A nanobody against a DUF427 domain-containing protein

A histidine in a short helix of the target, a DUF427 domain-containing protein, lay at the heart of this site, within reach of all three CDRs of a 124-residue nanobody (VHH). Around it were a loop, a strand and several acidic side chains. The structures and binding effects described here may be plausible, but they were all computed and none was measured.

Target sequence: MTQTGEKLTIRDARTGRTIAEARADQYQKVEGNWYIDPAAVEQRVLKTTAHEYRCPYKGRCFYVDFEDGGDRTERVAWIYDDPKPGWEHIKGQYGFYAGETAAKFGKTREDARP

Starting nanobody: QVQLVESGGGLVQPGGSLRLSCAASGFTIRRYYMGWFRQDPGKEREFVAALFRFSRGTAYADSVKGRFTISRDNAKNTLYLQMNNPKPEDTAVYYCARITVTGSLSSVSNVDYWGQGTQVTVSS

This is the structural model for those sequences.
């Protein structure tokens, strides 16, 4: 991604409401998934849950739900708050499925392509 | 063409200091994850430090935290490693690296360009 590259927009798949709008310097693609800075995420519609996943390489993450005006979509994102050594660059970013994987799981969709 | 050229290696006393430089050409270093790795003869290269693209942060191997500092000078397109309080165990060839963001920062498989290396010897 270049500094003048595409804006990345992530939407809740059920409602079409915006979850993230990120400039090229606010996101990265790591192992095929988007990782987006909190400043580019609409945190008011996201609820971090106690539901965790333990990646053997990256460590523990918590799943994040979309919740807005009575609408709820589970596991639209995840967050690694204390990743294992070597993964410091994703610490505190919101993880999202990308491209075909996002379409397969049906939780989010993106307006911009990488 | 992408090139990374290290300099500043040499002999240093324990407790002293040394600054390594890596002059980059063919790309703008502030837009990439950059790092330093080091290697003893007959061993695999090991991660030392990474400087994240833009002003996002840094990462260090546990063995060098608090002693080494990675930085860059954007005007000179140059990466630095400030080595304070070096120990005999820091003796190695030090390599400048451009790291891809596709995986772990510390994996050599995620380095797409290496420098030629500069020898650092810490007297025992």
């Amino acid at each position: 991604m270049t500094q003048t590259g595409e804006k990345l927009t992530i939407r809740d798949a059920r409602t079409g409401r915006t979850i993230a709008e990120a400039r090229a310097d606010q996101y990265q693609k790591v192992e095929g998934n988007w990782y987006i800075d909190p400043a580019a995420v609409e945190q008011r519609v996201l609820k971090t849950t106690a539901h965790e996943y333990r990646c053997p390489y990256k460590g523990r993450c918590f799943y994040v739900d979309f919740e807005d005006g009575g609408d709820r979509t589970e596991r639209v994102a995840w967050i690694y708050d204390d990743p294992k050594p070597g993964w410091e660059h994703i610490k505190g970013q919101y993880g999202f499925y990308a491209g075909e994987t996002a379409a397969k799981f049906g939780k989010t969709r993106e307006d911009a392509r990488p | 063409q992408v090139q990374l050229v290290e300099s500043g290696g040499g002999l240093v006393q324990p407790g002293g200091s040394l600054r390594l430089s890596c002059a980059a050409s063919g790309f703008t270093i502030r837009r990439y994850y950059m790092g330093w790795f080091r290697q003893d003869p007959g061993k695999e290269r090991e991660f030392v430090a990474a400087l994240f693209r833009f002003s996002r942060g840094t990462a260090y191997a546990d063995s060098v935290k608090g002693r080494f500092t990675i930085s860059r000078d954007n005007a000179k397109n140059t990466l630095y490693l400030q080595m304070n309080n070096p120990k005999p165990e820091d003796t190695a060839v030090y390599y400048c690296a451009r790291i891809t963001v596709t995986g772990s920062l510390s994996s050599v498989s995620n380095v797409d360009y290496w420098g030629q290396g500069t020898q650092v010897t810490v007297s025992s």

Residues are numbered sequentially along each chain, not by an antibody scheme. The histidine was target H89. In the starting model, the nanobody's Y33 (CDR1), F52 (CDR2) and L105 (CDR3) rested against it. CDR2 also reached the target's D25, Y27, D37 and E88, while CDR3 ran past its E31, G86 and W87. Each variant was built on, and compared with, the best design up to that point, called the template.

1. Engineered into the starting design, S104->D loosened predicted binding. In CDR3, S104 had donated a hydrogen bond to the backbone of target G86 and leaned against target W87. Aspartate touched both residues but made no hydrogen bond. A carboxylate cannot stand in for a hydroxyl as a donor, and it may also have been costly to place a charge there without a partner. The serine stayed.

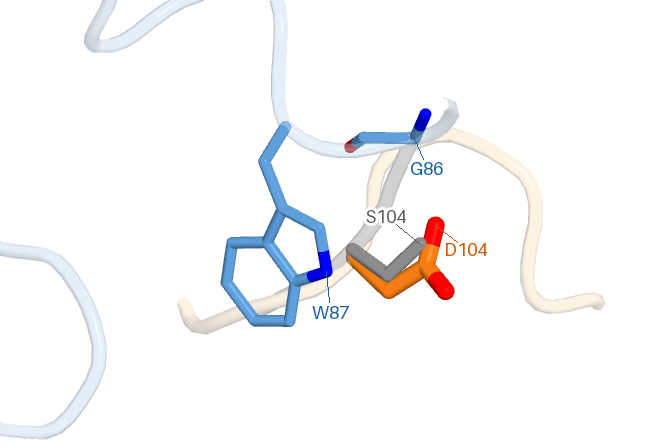
S104->D beside target G86 and W87, with the old side chain in gray, the new one in orange and the target's residues in blue. These views use one predicted model apiece and draw its polar contacts as dashes; the text follows the consensus of the predictions, so the two can differ.

2. Variant R56->K showed a gain in predicted affinity. This CDR2 arginine had formed a salt bridge with D37, in a target loop. Lysine kept the bridge and added a hydrogen bond to the backbone of target D25. Its compact ammonium group probably fitted between the two partners more easily than the broad guanidinium of arginine. The variant became the template.

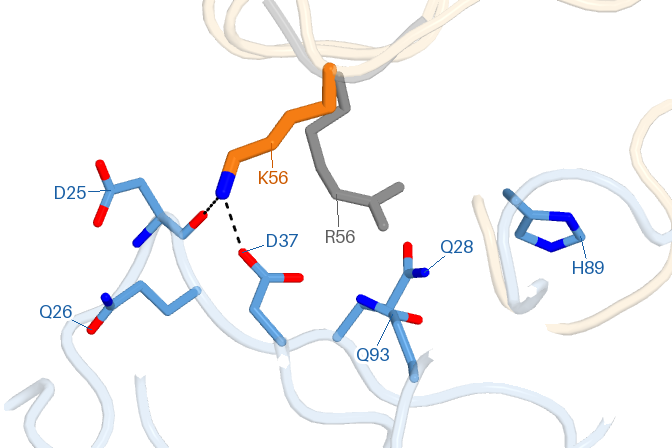
R56->K among target D25, Q26, Q28, D37, H89 and Q93.

3. For V101->P, the computed call was better. The CDR3 valine had lain against target H89. Proline held that contact, and its backbone now also formed a hydrogen bond with the histidine. Because the proline ring restricts the main chain, it may have set the carbonyl in a good position to accept that bond. P101 was carried forward alongside K56.

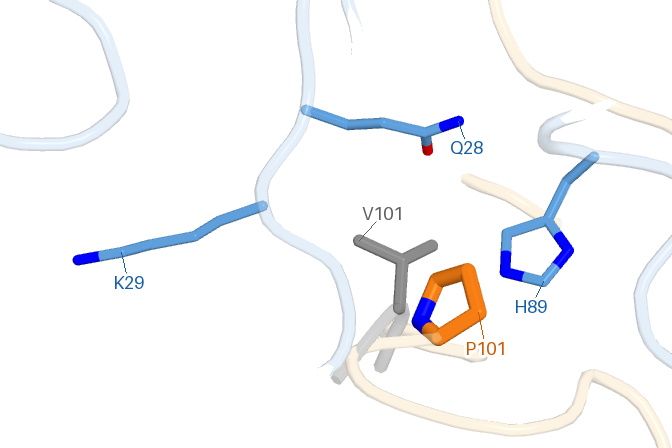
V101->P with target Q28, K29 and H89.

4. T102->H against the template: the predicted advantage went to the template. Position 102 of CDR3 paired backbone to backbone with target E31, and histidine preserved this bond. Next door, however, the nanobody's P101 no longer rested against target H89. The bulkier ring may have nudged the loop, at a position that had needed only its main chain to make contact.

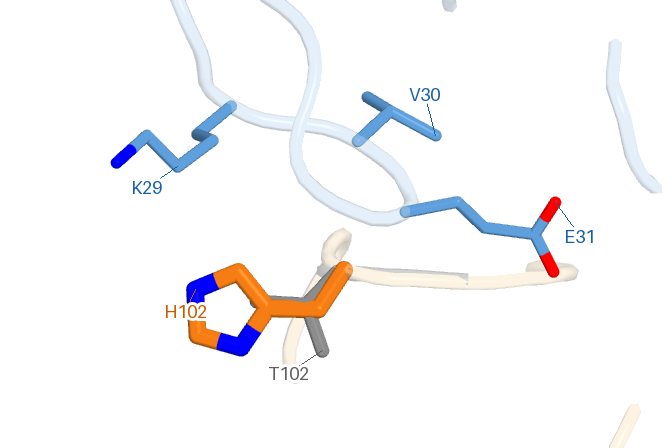
T102->H next to target K29, V30 and E31.

5. Introduced together, F52->W, G103->T, L105->N and S106->E greatly weakened predicted binding. F52 had contacted target E88 and H89, G103 had hydrogen-bonded to H89 through its backbone, L105 had met both G86 and H89, and S106 had grazed G86. The variant could not be placed reliably on the target, so its contacts were unknown. Much of the surface around the histidine had changed at once, and no single change could be blamed. None was kept.

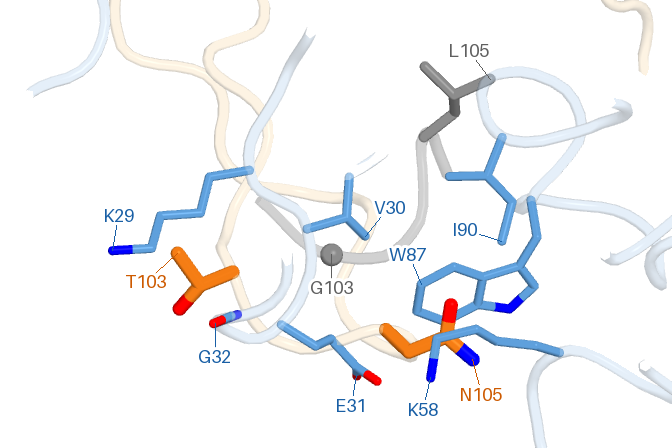
L105->N and G103->T, laid onto the template's pose, near target K29, V30, E31, G32, K58, W87 and I90.

6. Variant F52->H showed a large loss in predicted affinity. The CDR2 phenylalanine had lain against E88 and H89 of the target helix, and with histidine no dependable binding mode emerged. Imidazole is flat too, but it is smaller and more polar than a phenyl ring. The result suggested that this part of the helix favored a broad nonpolar cover, and F52 remained.

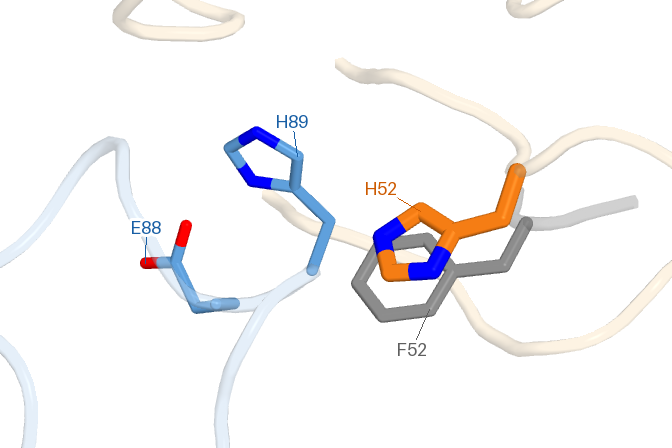
F52->H beside target E88 and H89.

7. For Y33->H, the computed call was worse, and the change was dropped. The CDR1 tyrosine had hydrogen-bonded to Q28 on the target strand while resting against target H89. Histidine did both, although the nanobody's P101 lost its side-chain contact with H89. The shorter ring may have reproduced the tyrosine's interactions with a poorer fit.

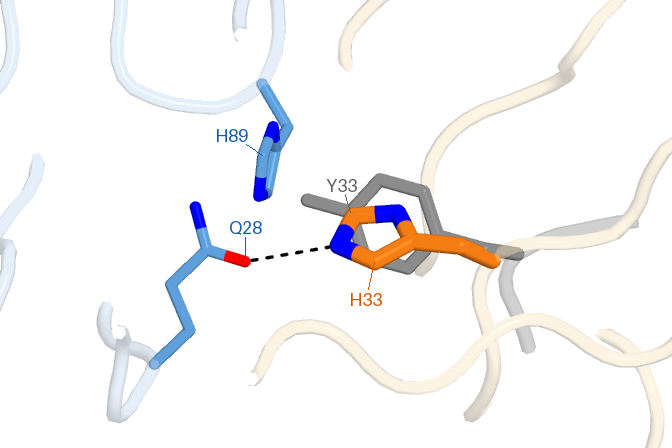
Y33->H with target Q28 and H89.

8. Y33->N against the template: a wide predicted advantage to the template. Asparagine lost the hydrogen bond to target Q28 and only brushed target H89. In CDR3, P101 again slipped off H89, while L105 gained a contact with target G86. A small amide apparently lacked both the reach and the flat surface needed to span the target's strand and helix.

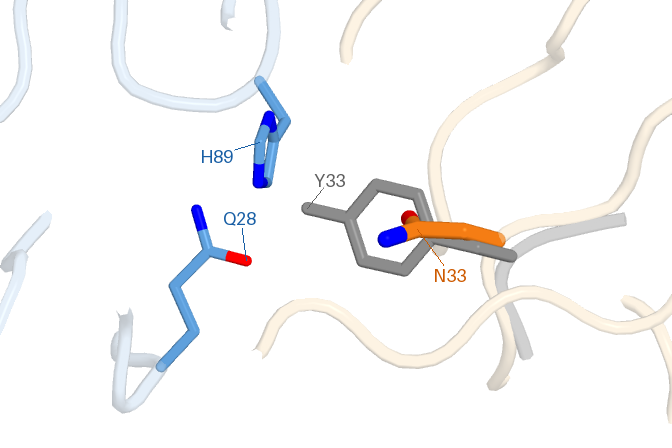
Y33->N with target Q28 and H89.

9. Built into the template as a set, F54->N, A59->Y, P101->I and T102->R sharply loosened predicted binding. In CDR2, F54 had touched target D25 and A59 target E88. In CDR3, P101 had engaged target H89 and T102 the backbone of target E31. No trustworthy pose was found for the variant. Losing a ring at 54, adding bulk at 59 or 102, or freeing the backbone at 101 could each have contributed. The set was discarded.

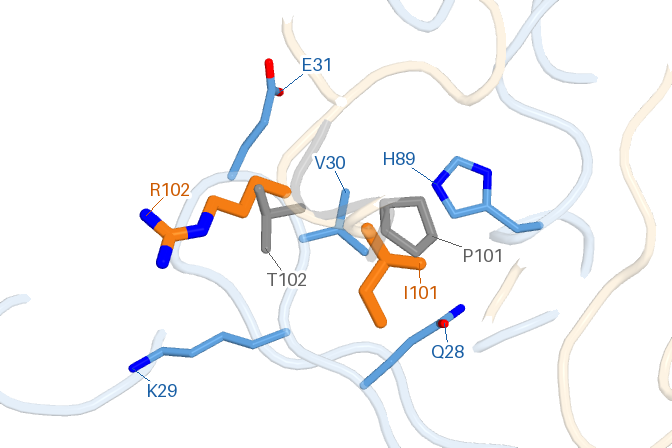
P101->I and T102->R near target Q28, K29, V30, E31 and H89.

10. The variant combining Y33->L, P101->E, S104->V and L105->E showed a steep loss in predicted affinity and was not kept. Y33, P101 and L105 had all contacted target H89, and S104 had sat by target G86 and W87. The model could not settle on a pose. Putting two carboxylates in place of nonpolar side chains, near the acidic target residues E31 and E88, was a plausible cause, but it could not be separated from the other changes.

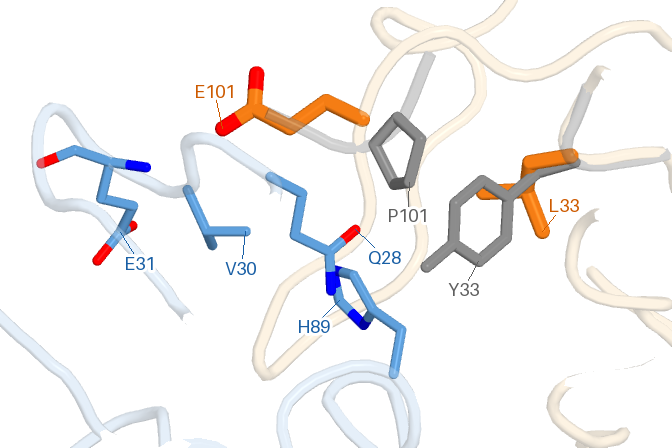
P101->E and Y33->L, laid onto the template's pose, near target Q28, V30, E31 and H89.

11. For G103->H, the computed call was far worse. This CDR3 glycine had made a backbone hydrogen bond to target H89, and with histidine the complex could no longer be modelled with confidence. Glycine lets a main chain approach closely and adopt angles that other residues find difficult. The new side chain probably interfered with one or both, so the glycine stayed.

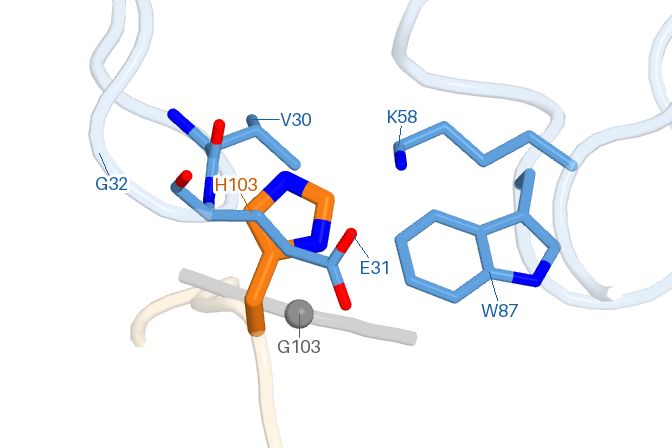
G103->H, laid onto the template's pose, among target V30, E31, G32, K58 and W87.

12. G57->S against the template: the template was predicted to bind better. Neither residue at this CDR2 position made a lasting contact with the target. Yet the neighboring K56 lost both its salt bridge to target D37 and its hydrogen bond to the backbone of target D25. The glycine probably allowed the loop shape that aimed the lysine at its partners.

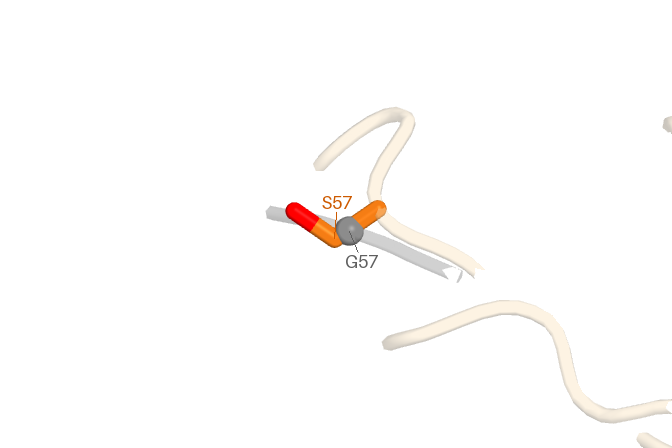
G57->S, with no target residue close enough to be drawn.

13. Engineered into the template, G103->P greatly loosened predicted binding and was rejected. The glycine's backbone bond to target H89 could not be followed in the variant, which had no reliable pose. Proline adds bulk, restricts the main chain and lacks an amide hydrogen. Together with variant 11, this suggested that position 103 needed glycine's small size or flexibility, even though proline had suited position 101.

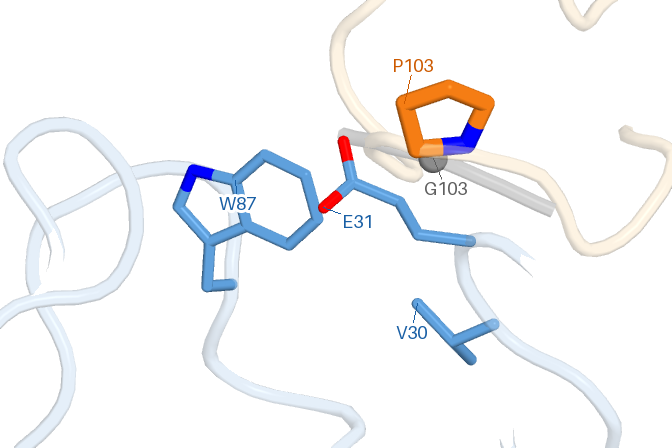
G103->P, laid onto the template's pose, near target V30, E31 and W87.

14. Variant F52->L showed a large loss in predicted affinity. Leucine still touched target H89 but gave up the phenylalanine's contact with target E88. Hydrophobicity alone thus seemed insufficient, and the wide, flat ring was probably what let one side chain cover both helix residues. F52 was retained.

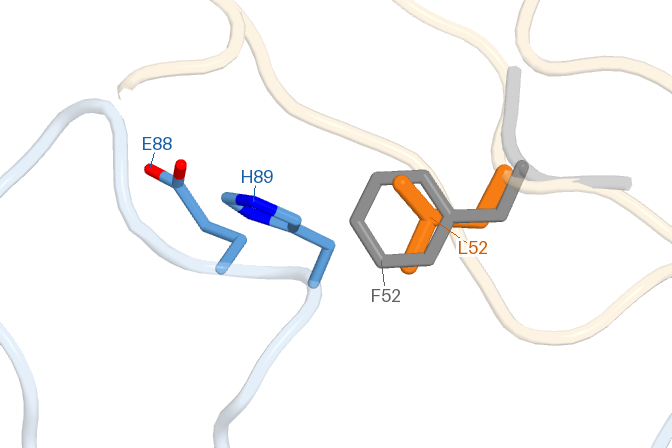
F52->L beside target E88 and H89.

15. For S106->N, the computed call was no real difference. The CDR3 serine had only skimmed target G86, and asparagine skimmed P85 as well. Neither short, neutral side chain formed a firm interaction with this target loop, which would account for the tie. The template kept its serine.

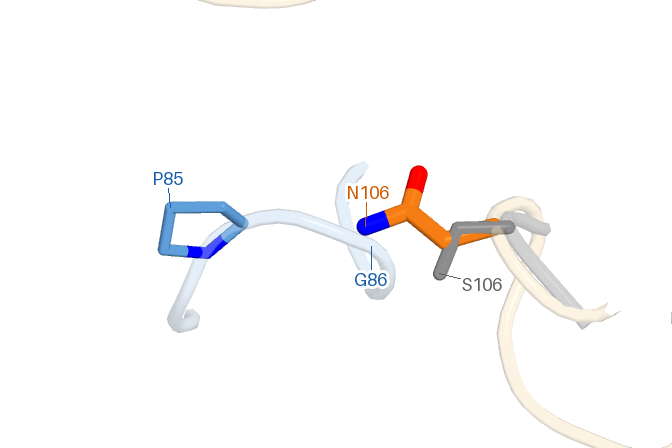
S106->N next to target P85 and G86.

16. R31->S, T102->S, L105->I and S106->R together against the template: the predicted advantage went to the variant, which became the new template. Where S106 had hardly reached the target, arginine lay along target P85 and G86 and formed a salt bridge with target E88. I105 kept the leucine's backbone bond to G86 and its contact with H89, and it also pressed against G86, as S104 now did. S102 preserved the backbone pairing with target E31, and the nanobody's position 31, in CDR1, had no steady contact before or after. The new salt bridge was an attractive explanation, but none of these changes was tested alone. P101 lost its side-chain contact with H89 here too, so that loss by itself need not have explained variants 4, 7 and 8.

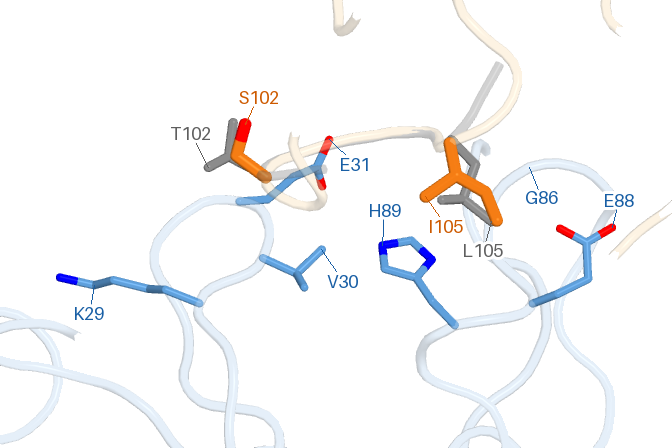
L105->I and T102->S with target K29, V30, E31, G86, E88 and H89.

17. Placed in the new template, Y33->K markedly weakened predicted binding and was dropped. Like tyrosine, lysine hydrogen-bonded to target Q28 and touched target H89. CDR3, however, lost the backbone bonds from P101 and G103 to H89 and from S102 to target E31. A flexible, charged chain apparently could not support the arrangement around the histidine as the aromatic ring had.

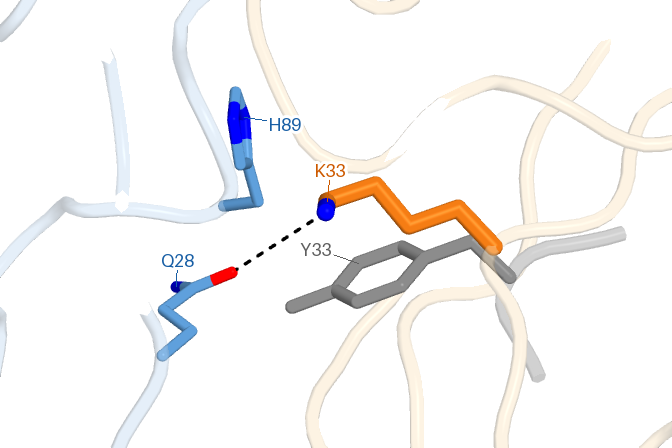
Y33->K with target Q28 and H89.

18. Variant F52->I showed a loss in predicted affinity, so F52 stayed. Like leucine, isoleucine reached target H89 but not E88. Further along CDR2, R53 and K56 lost their hydrogen bonds to the backbone of target A24 and D25, respectively, hinting that the phenyl ring also helped seat the loop. The contacts did not explain why isoleucine cost less than leucine had, and the two were tested on different templates.

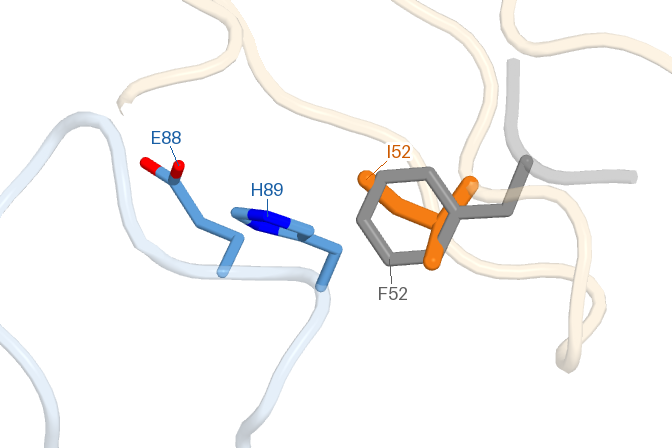
F52->I beside target E88 and H89.

The best design overall was variant 16, which carried R31->S, R56->K, V101->P, T102->S, L105->I and S106->R. It was predicted to bind far better than the starting nanobody, and its interface was modelled with confidence.

Final nanobody: QVQLVESGGGLVQPGGSLRLSCAASGFTIRSYYMGWFRQDPGKEREFVAALFRFSKGTAYADSVKGRFTISRDNAKNTLYLQMNNPKPEDTAVYYCARITPSGSIRSVSNVDYWGQGTQVTVSS

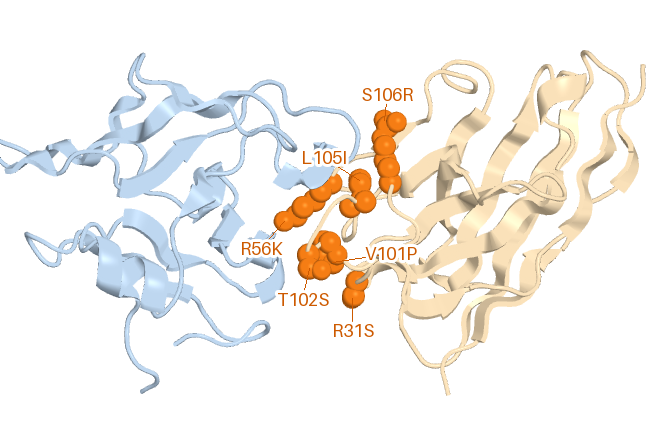
The whole final complex, with the target in pale blue, the nanobody in pale orange and the side chains that differ from the start as orange spheres.

Taken together, the predictions favored a binder that enclosed target H89 with aromatic rings and a closely fitted CDR3 backbone. Tyrosine at 33 linked H89 to target Q28, and phenylalanine at 52 covered both H89 and target E88. Every replacement tried at either position lowered predicted binding. In CDR3, the models preferred proline at 101, a small residue at 102 pairing with the backbone of target E31, and glycine at 103. Serine at 104 and a branched nonpolar residue at 105 suited the target's G86 and W87 loop.

Around this center, the predictions favored positive charges that could reach the target's acids: lysine at 56 for D37 and the backbone of D25 and, less certainly, arginine at 106 for E88. The nanobody's R53, F54 and A59 completed the interface but were never varied alone. The models argued against smaller or nonaromatic residues at 33 and 52, a bulky ring at 102, aspartate at 104, and replacing the glycine at 103 or the one at 57, which mattered without touching the target.